The target was a four helix bundle protein from Bacteroidota.

Target sequence: MSTTPNLIVDLTFDFALKIIDYTELLESKRKFNMANQLFKSGTLVGANVSEAQGAESKDDFRHKCKIAYKEAEETEYWLKLCKQAKNYPYEEGLLENIQSIIRVLGKIIASTK

Starting nanobody, numbered sequentially along the chain: DVQLVESGGGLVQPGGSLRLSCAASGFIIADYLAGWFRQAPGKEREFIGSIYFTGNYTFYAVSEKGRFTISRDNSKNTLYLQMNSLRPEDTAVYYCAALLFPGDFDVEFYWGQGTLVTVSS

A model of the two together, with the target as the first chain:
Amino acid sequence: MSTTPNLIVDLTFDFALKIIDYTELLESKRKFNMANQLFKSGTLVGANVSEAQGAESKDDFRHKCKIAYKEAEETEYWLKLCKQAKNYPYEEGLLENIQSIIRVLGKIIASTK
Amino acid sequence: DVQLVESGGGLVQPGGSLRLSCAASGFIIADYLAGWFRQAPGKEREFIGSIYFTGNYTFYAVSEKGRFTISRDNSKNTLYLQMNSLRPEDTAVYYCAALLFPGDFDVEFYWGQGTLVTVSS
């Protein structure tokens, strides 16, 4: 974790921690397929944001942020499914959190043209 | 000049409440990602939560357990942190920060000077 404050890095790192907790809950309810999909997409958001901090160029930075954005959209889709699926535990706030992340990443991508 | 100035800190007893303010100047804080951090003596800075765009998109750190609420007042260009059920471990300097978009390759981050909160009997 960087010692310099970076809101998007901190936001997406903390979101990944919430995803880890939630996917453990899903596993305890034997929802293994969703837990695996959501774990991967949900933690890759922050991983790609973190990699973008070391970008070598404007194009590289924007590309890594776009990858994070794609993972965030996939994560939103999985969370929407978890909310509506029968007999799935629902974790309040996660869907709103990823939607906020999507909007922030969209702004960052647009501002780096 | 971009400036963030925190206020509202002080001494409070355990179980008490405080509302911190972060006054922004030089930009419209509601148009940016803004948030709160704290740093206790001898510890690394800790993310508390953030708020983005229109104030409808809030995010709170896993370590925050529903005791804190981030809000804003657009007419005063001010971000707030409402802290309830305070504990001695909440003792720290509290900072607000904003993510600014200068339009080029880099994204800039601004911090306020901080306001001290002491929770003690």

Every structure here was computed, and every verdict on binding is a prediction drawn from a modeled interface, not a measurement.

## Variant 1: Position 107

We began with Val107 to Asn in the binder's CDR3, where valine rested against target Ile108. What happened to predicted binding was that it went down. No reliable pose emerged, so we can only suspect that this starting sequence depended on that hydrophobic contact. The starting design remained our incumbent, the best so far.

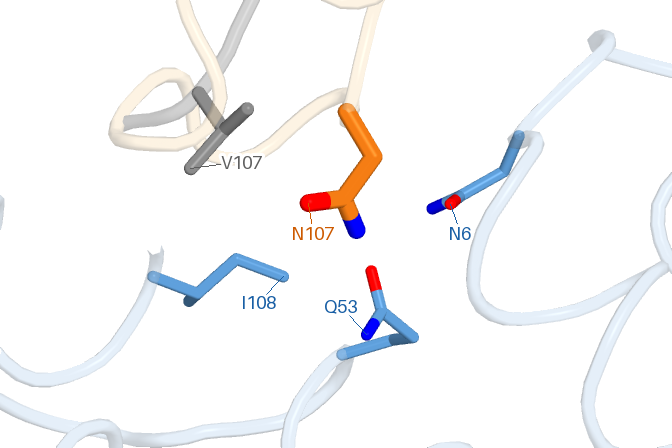
Val107 to Asn overlaid on the earlier pose, with the old side chain gray, the new one orange, and target Asn6, Gln53 and Ile108 blue. In every panel, a dashed line is a polar contact in that particular model; the text goes by what most predictions agree on, which may be fewer bonds.

## Variant 2: Positions 33, 106 and 108

Next came Leu33 to Tyr in CDR1, with Asp106 to Leu and Glu108 to Trp in CDR3. Leu33 touched target Leu7 and Val104, while neither acid had a steady partner. Carrying these mutations, the binder formed a weaker predicted interaction than the incumbent. It could not be placed with confidence, and we could not single out a culprit.

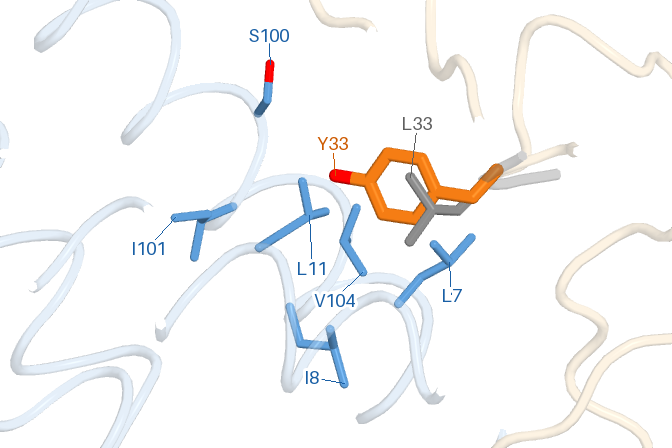
Leu33 to Tyr, with target Leu7, Leu11 and Val104.

## Variant 3: Positions 55, 105 and 109

This variant combined Gly55 to Thr in CDR2 with Phe105 to Tyr and Phe109 to Asp in CDR3. Gly55 had no lasting contact, Phe105 lay against target Ser57, Lys58 and Phe61, and Phe109 against Asn6. With all three applied, modeled binding was enhanced, and this became the incumbent.

Tyr105 touched target Lys58, Thr112 and Lys113, and its backbone hydrogen-bonded to Lys58 and Ser111. Asp109 met target Pro5 and Asn6 and bonded to the Leu7 backbone, while Thr55 grazed Arg103. The added polar contacts may have helped, but no mutation could be credited alone.

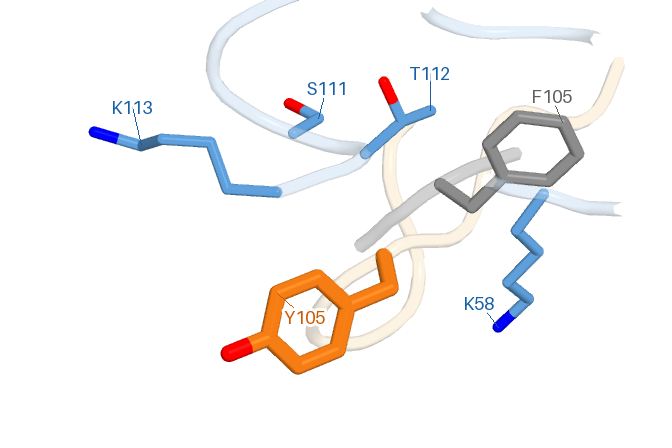
Phe105 to Tyr, the old binder overlaid on the new pose, with target Lys58, Ser111, Thr112 and Lys113.

## Variant 4: Position 101

Phe101 to Ser removed a CDR3 ring that lay across target Lys107, Ile108 and Ser111. The bottom line was that predicted binding was essentially unaffected, and the incumbent stayed. Serine made no steady contact, but binder Pro102 now met target Ile108, perhaps compensating.

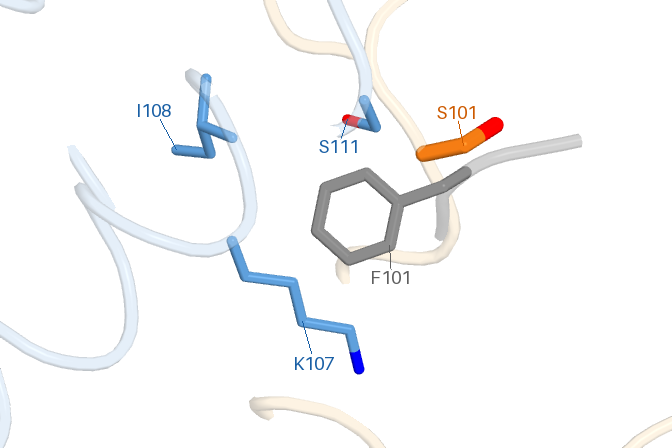
Phe101 to Ser, with target Lys107, Ile108 and Ser111.

## Variant 5: Position 52

Tyr52 to Glu changed a CDR2 residue that touched target Leu11 and Ser100. Set against the incumbent, this variant's computed affinity came out ahead, and the mutation was carried forward. Glu52 hydrogen-bonded to target Ser100 and formed a salt bridge with Arg103. Pairing a negative side chain with that positive one probably outweighed losing the ring.

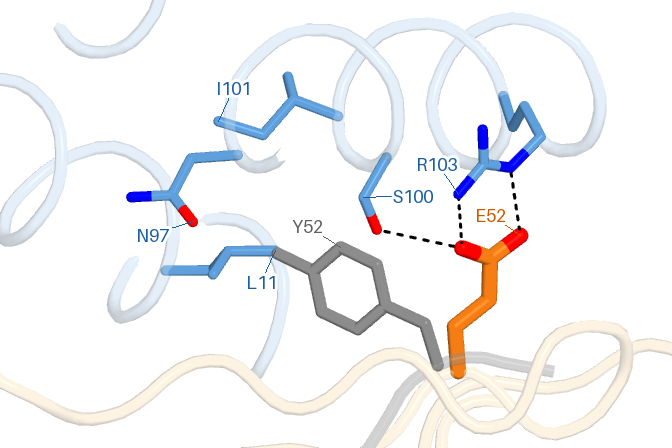
Tyr52 to Glu, with target Leu11, Ser100 and Arg103.

## Variant 6: Position 101

Phe101 to Ala left just a methyl where the ring had met target Lys107, Ile108 and Ser111. Modeling suggested that the binder retained about the same affinity, so the incumbent stood. Alanine only brushed Ser111, while binder Tyr32 picked up Lys107 and Ser111. Another residue again seemed able to cover for the ring.

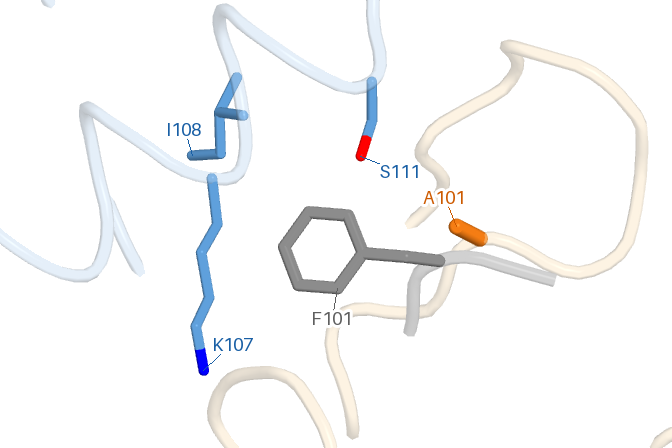
Phe101 to Ala, with target Lys107, Ile108 and Ser111.

## Variant 7: Positions 33, 106 and 107

Here Leu33 to Tyr, Asp106 to Leu and Val107 to Asn came together. Leu33 touched target Leu7 and Val104, Asp106 now shared a backbone hydrogen bond with Ser111, and Val107 met Ile108. Predicted binding went down sharply.

The pose shifted. Tyr33 reached target Leu11 as well, Leu106 only skimmed the surface, Asn107 had no steady partner, and binder Phe47 lost target Asp10, Leu11 and Asp14. The bulkier tyrosine may have displaced the framework, though its effect was not isolated.

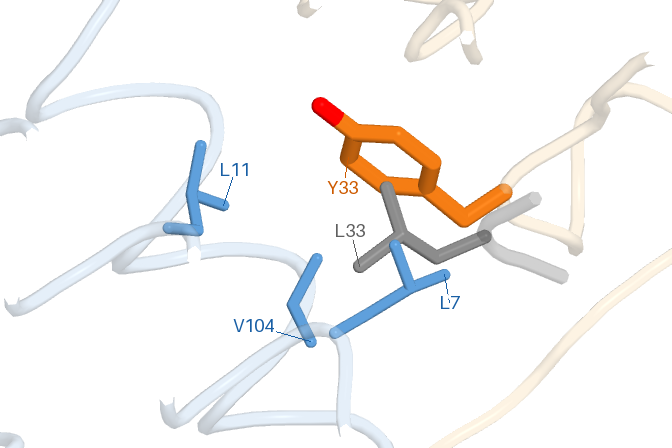
Leu33 to Tyr, with target Leu7, Leu11 and Val104.

## Variant 8: Position 108

Glu108 to Trp, now alone, replaced a residue with no stable target contact. Carrying it, the binder formed a far weaker predicted interaction than the incumbent. With no trustworthy pose, contacts could not explain this. The large ring, or the lost charge, may have disturbed CDR3.

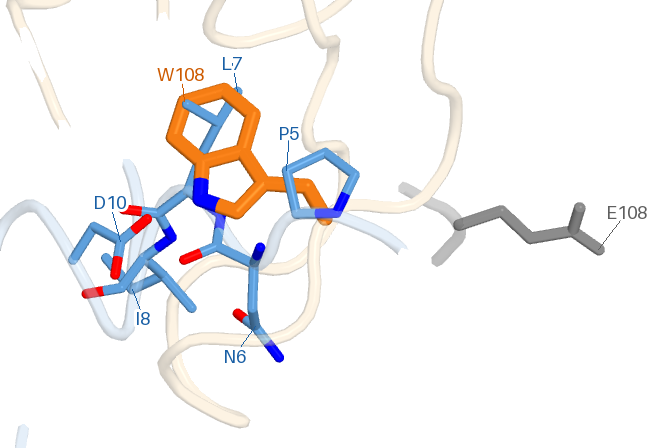
Glu108 to Trp overlaid on the earlier pose, with target Pro5, Asn6 and Leu7.

## Variant 9: Positions 31, 99 and 107

Asp31 to Asn in CDR1 joined Leu99 to Ile and Val107 to Asn in CDR3. Asp31 grazed target Lys107, and the other two leaned on Ile108. With these applied, modeled binding was reduced.

Asn31 still grazed Lys107, Ile99 turned to target Leu7, and Asn107 hydrogen-bonded to target Asn6 and Gln53 and touched Phe61. Withdrawing two hydrophobic residues from Ile108 at once may have been costly, though binder Tyr57 also lost its hold on target Asn97.

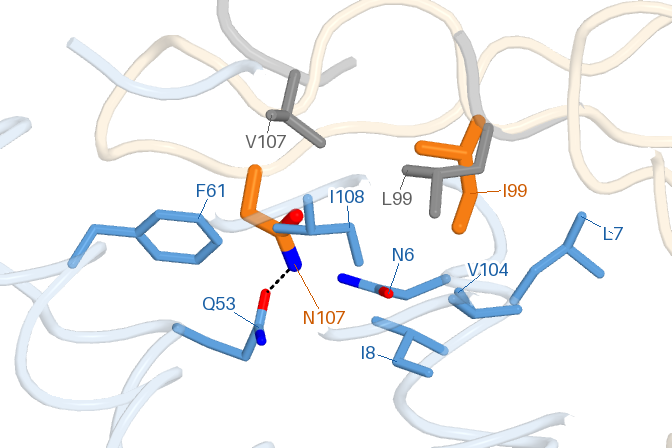
Val107 to Asn and Leu99 to Ile, the old binder overlaid on the new pose, with target Asn6, Leu7, Gln53, Phe61 and Ile108.

## Variant 10: Position 101

Phe101 to Leu offered an aliphatic group in place of the ring touching target Lys107, Ile108 and Ser111. The bottom line was little change in predicted binding, and no new incumbent. Leucine made only glancing contact with Lys107 and Ser111. Together with serine and alanine, it suggested that the ring's packing was dispensable.

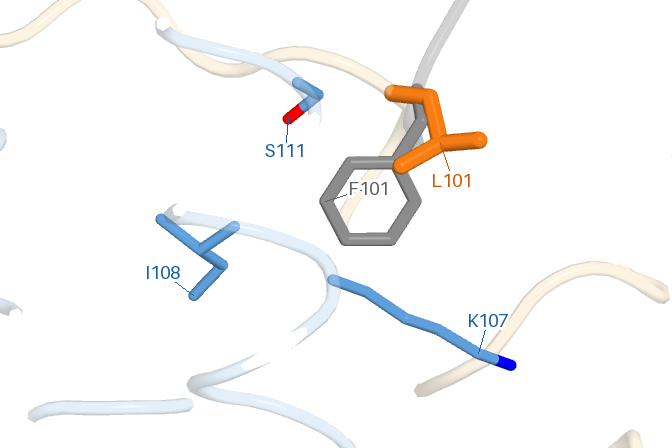
Phe101 to Leu, with target Lys107, Ile108 and Ser111.

## Variant 11: Position 57

In CDR2, Tyr57 to Asn replaced a residue that lay along target Glu96, Asn97 and Ser100 and hydrogen-bonded to Asn97. Computed affinity came out about even with the incumbent, which stayed. Asn57 bonded to target Ser100 and the Glu96 backbone, plausibly trading one set of polar contacts for another.

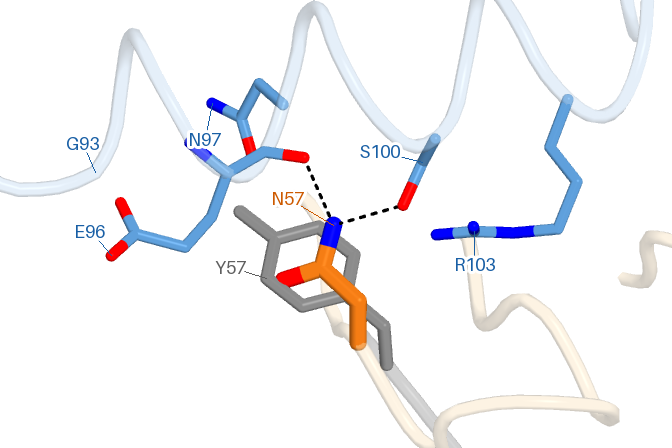
Tyr57 to Asn, with target Glu96, Asn97 and Ser100.

## Variant 12: Position 109

Asp109 to Tyr changed a residue that, in this incumbent, only brushed target Pro5, Asn6 and Leu7. Modeling suggested that affinity was roughly retained, and Asp109 stayed. Tyrosine rested on Asn6, as the original phenylalanine had, while binder Asp31 gained a salt bridge to target Lys107. A charge at 109 thus appeared optional.

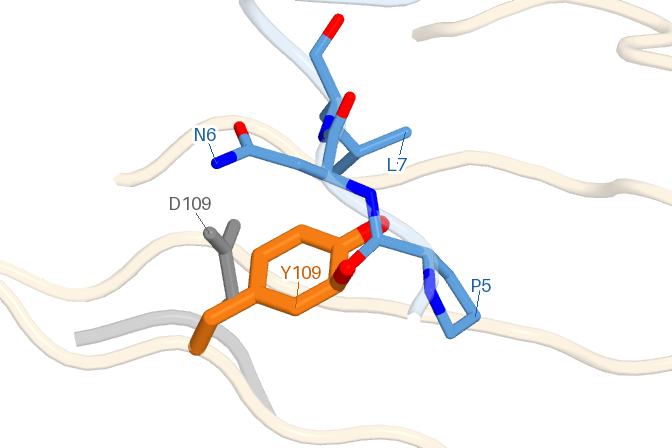
Asp109 to Tyr, with target Pro5, Asn6 and Leu7.

## Variant 13: Positions 55, 101 and 105

Then came Thr55 to Ile, Phe101 to Ile and Tyr105 to Arg. On the target, Thr55 touched Arg103, Phe101 covered Lys107, Ile108 and Ser111, and Tyr105 engaged Lys58, Ser111 and Lys113. What happened to predicted binding was that it fell.

Both isoleucines kept their predecessors' partners, but Arg105 held none. That made it the likeliest cause, perhaps through repulsion from the target's lysines, although it was never tested alone.

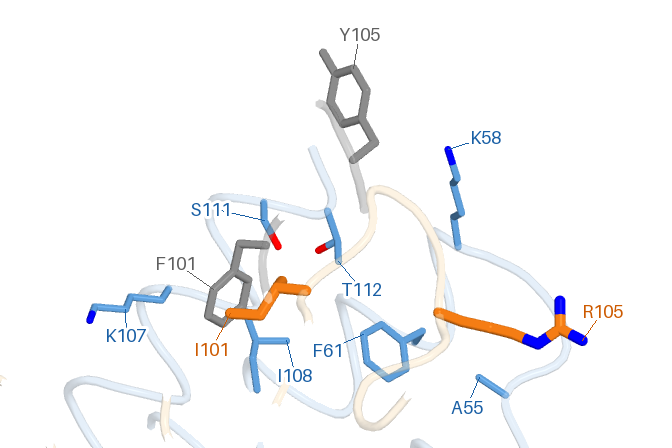
Phe101 to Ile and Tyr105 to Arg, with target Lys58, Phe61, Lys107, Ile108 and Ser111.

## Variant 14: Position 57

Tyr57 to Arg put a positive charge where tyrosine met target Glu96, Asn97 and Ser100. The binder's predicted interaction roughly matched the incumbent's, so tyrosine remained. Arg57 lay against Glu96 and hydrogen-bonded to target Asn97 and the Gly93 backbone. This site seemed to accept quite different hydrogen-bonding side chains.

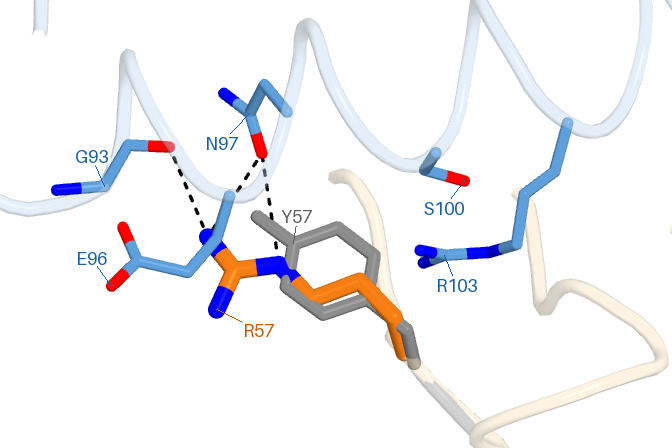
Tyr57 to Arg, with target Gly93, Glu96 and Asn97.

## Variant 15: Position 52

Glu52 to Gln kept the shape but removed the charge of the residue bonded to target Ser100 and Arg103. With it applied, modeled binding was reduced. Gln52 scarcely touched either partner, and both the salt bridge and the hydrogen bond were gone. So close a substitution pointed to the negative charge as what mattered.

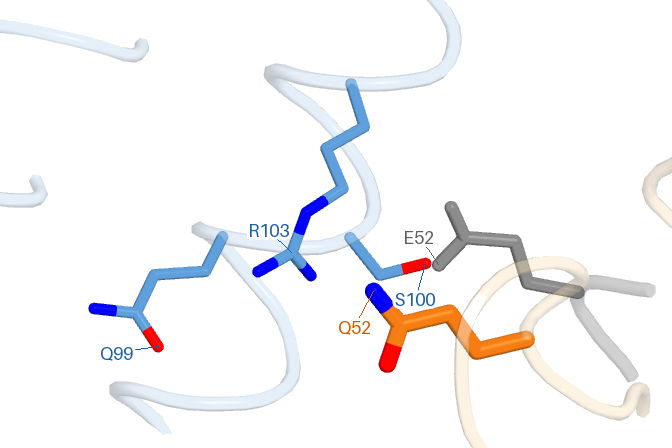
Glu52 to Gln, with target Gln99, Ser100 and Arg103.

## Variant 16: Position 107

Val107 to Asn returned alone, now on the incumbent carrying Glu52, Thr55, Tyr105 and Asp109. Valine still rested on target Ile108. The bottom line was improved predicted binding, and the mutation was kept.

Asn107 had no steady partner, so its own contacts did not explain the gain. However, binder Glu108 now reached target Thr4, and Asp109 packed against Leu7 and bonded to its backbone. Perhaps the loop resettled in a way the starting design, with Phe109, could not.

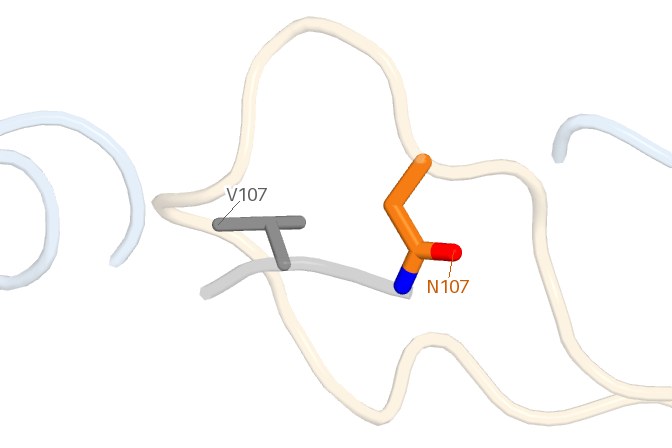
Val107 to Asn, the old binder overlaid on the new pose, with no target residue near enough to draw.

## Variant 17: Positions 54, 106 and 108

Thr54 to Asn in CDR2 came with Asp106 to Leu and Glu108 to Trp. Of the old residues, only Glu108 had a steady contact, with target Thr4. Computed affinity came out far behind the incumbent's. No dependable pose was found, but Trp108 was the natural suspect, given its effect alone.

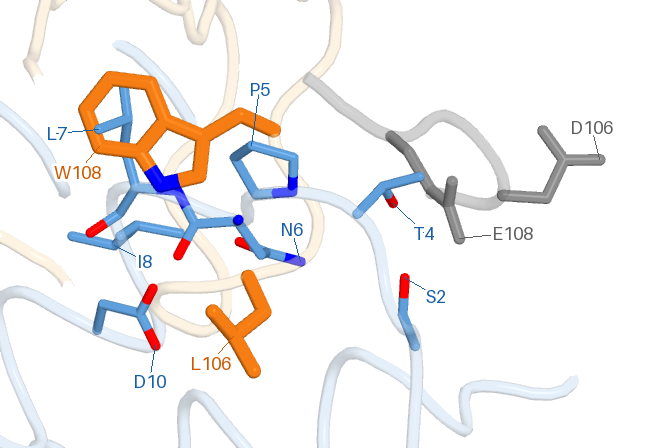
Glu108 to Trp and Asp106 to Leu overlaid on the earlier pose, with target Thr4, Pro5, Asn6 and Leu7.

## Variant 18: Positions 104, 106 and 108

Asp104 to Pro, Asp106 to Leu and Glu108 to Trp removed three CDR3 acids. Glu108 touched target Thr4, and neither aspartate had a lasting partner. Modeling suggested that the binder lost a great deal of affinity. Its placement was again uncertain. Trp108 could have sufficed, so we learned little about the proline.

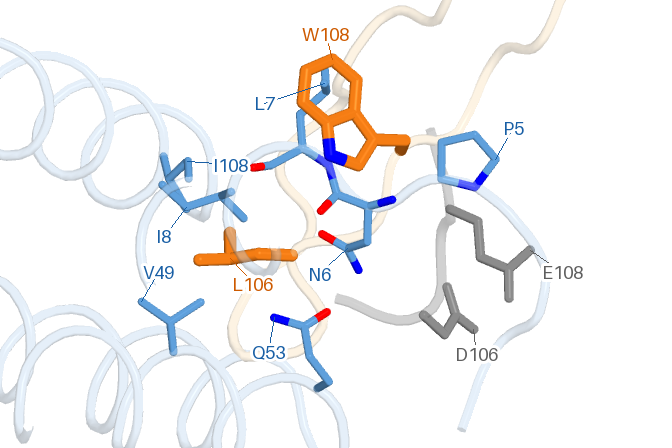
Glu108 to Trp and Asp106 to Leu overlaid on the earlier pose, with target Pro5, Asn6, Gln53 and Ile108.

## What this target wanted

The best design overall was variant 16, carrying Tyr52 to Glu, Gly55 to Thr, Phe105 to Tyr, Val107 to Asn and Phe109 to Asp. Its interface was modeled with confidence, and its predicted binding was far better than at the start.

Final sequence: DVQLVESGGGLVQPGGSLRLSCAASGFIIADYLAGWFRQAPGKEREFIGSIEFTTNYTFYAVSEKGRFTISRDNSKNTLYLQMNSLRPEDTAVYYCAALLFPGDYDNEDYWGQGTLVTVSS

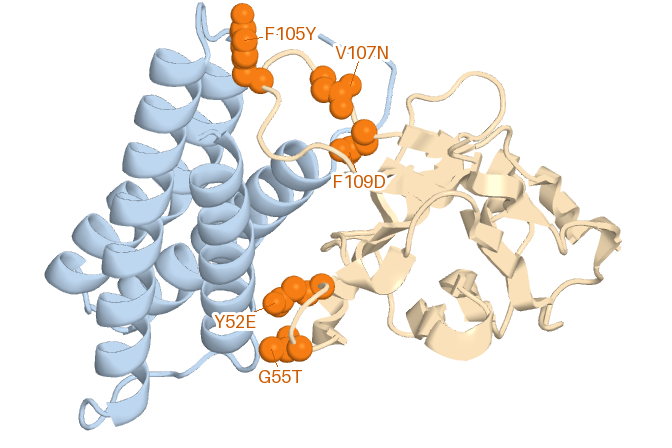
The whole final complex, with the target pale blue, the binder pale orange and the side chains that differ from the start as orange spheres.

So what did the predictions favor? The clearest preference was a negative charge at binder position 52, facing target Ser100 and Arg103. Nearby, Thr55 also hydrogen-bonded to Arg103, and position 57 accepted tyrosine, asparagine or arginine.

Hydrophobic binder residues supplied much of the remaining interface. Leu33 and Phe53 met target Val104, and Leu99 and Pro102 covered Ile108. Phe37, Phe47, Phe59 and Trp111 lined the target's N-terminal loop and first helix, although those four were never varied.

In CDR3, the favored design had an aromatic residue at 105 against target Ser57, Lys58 and Phe61, while 101 and 109 tolerated change. Asn107 helped only in the later background, so a rejected mutation can deserve a second look.

Above all, the predictions argued against tryptophan at 108, and also against neutralizing Glu52. Tyr33, Arg105 and Leu106 deserved more tentative caution, since each appeared only in combinations predicted to bind less well.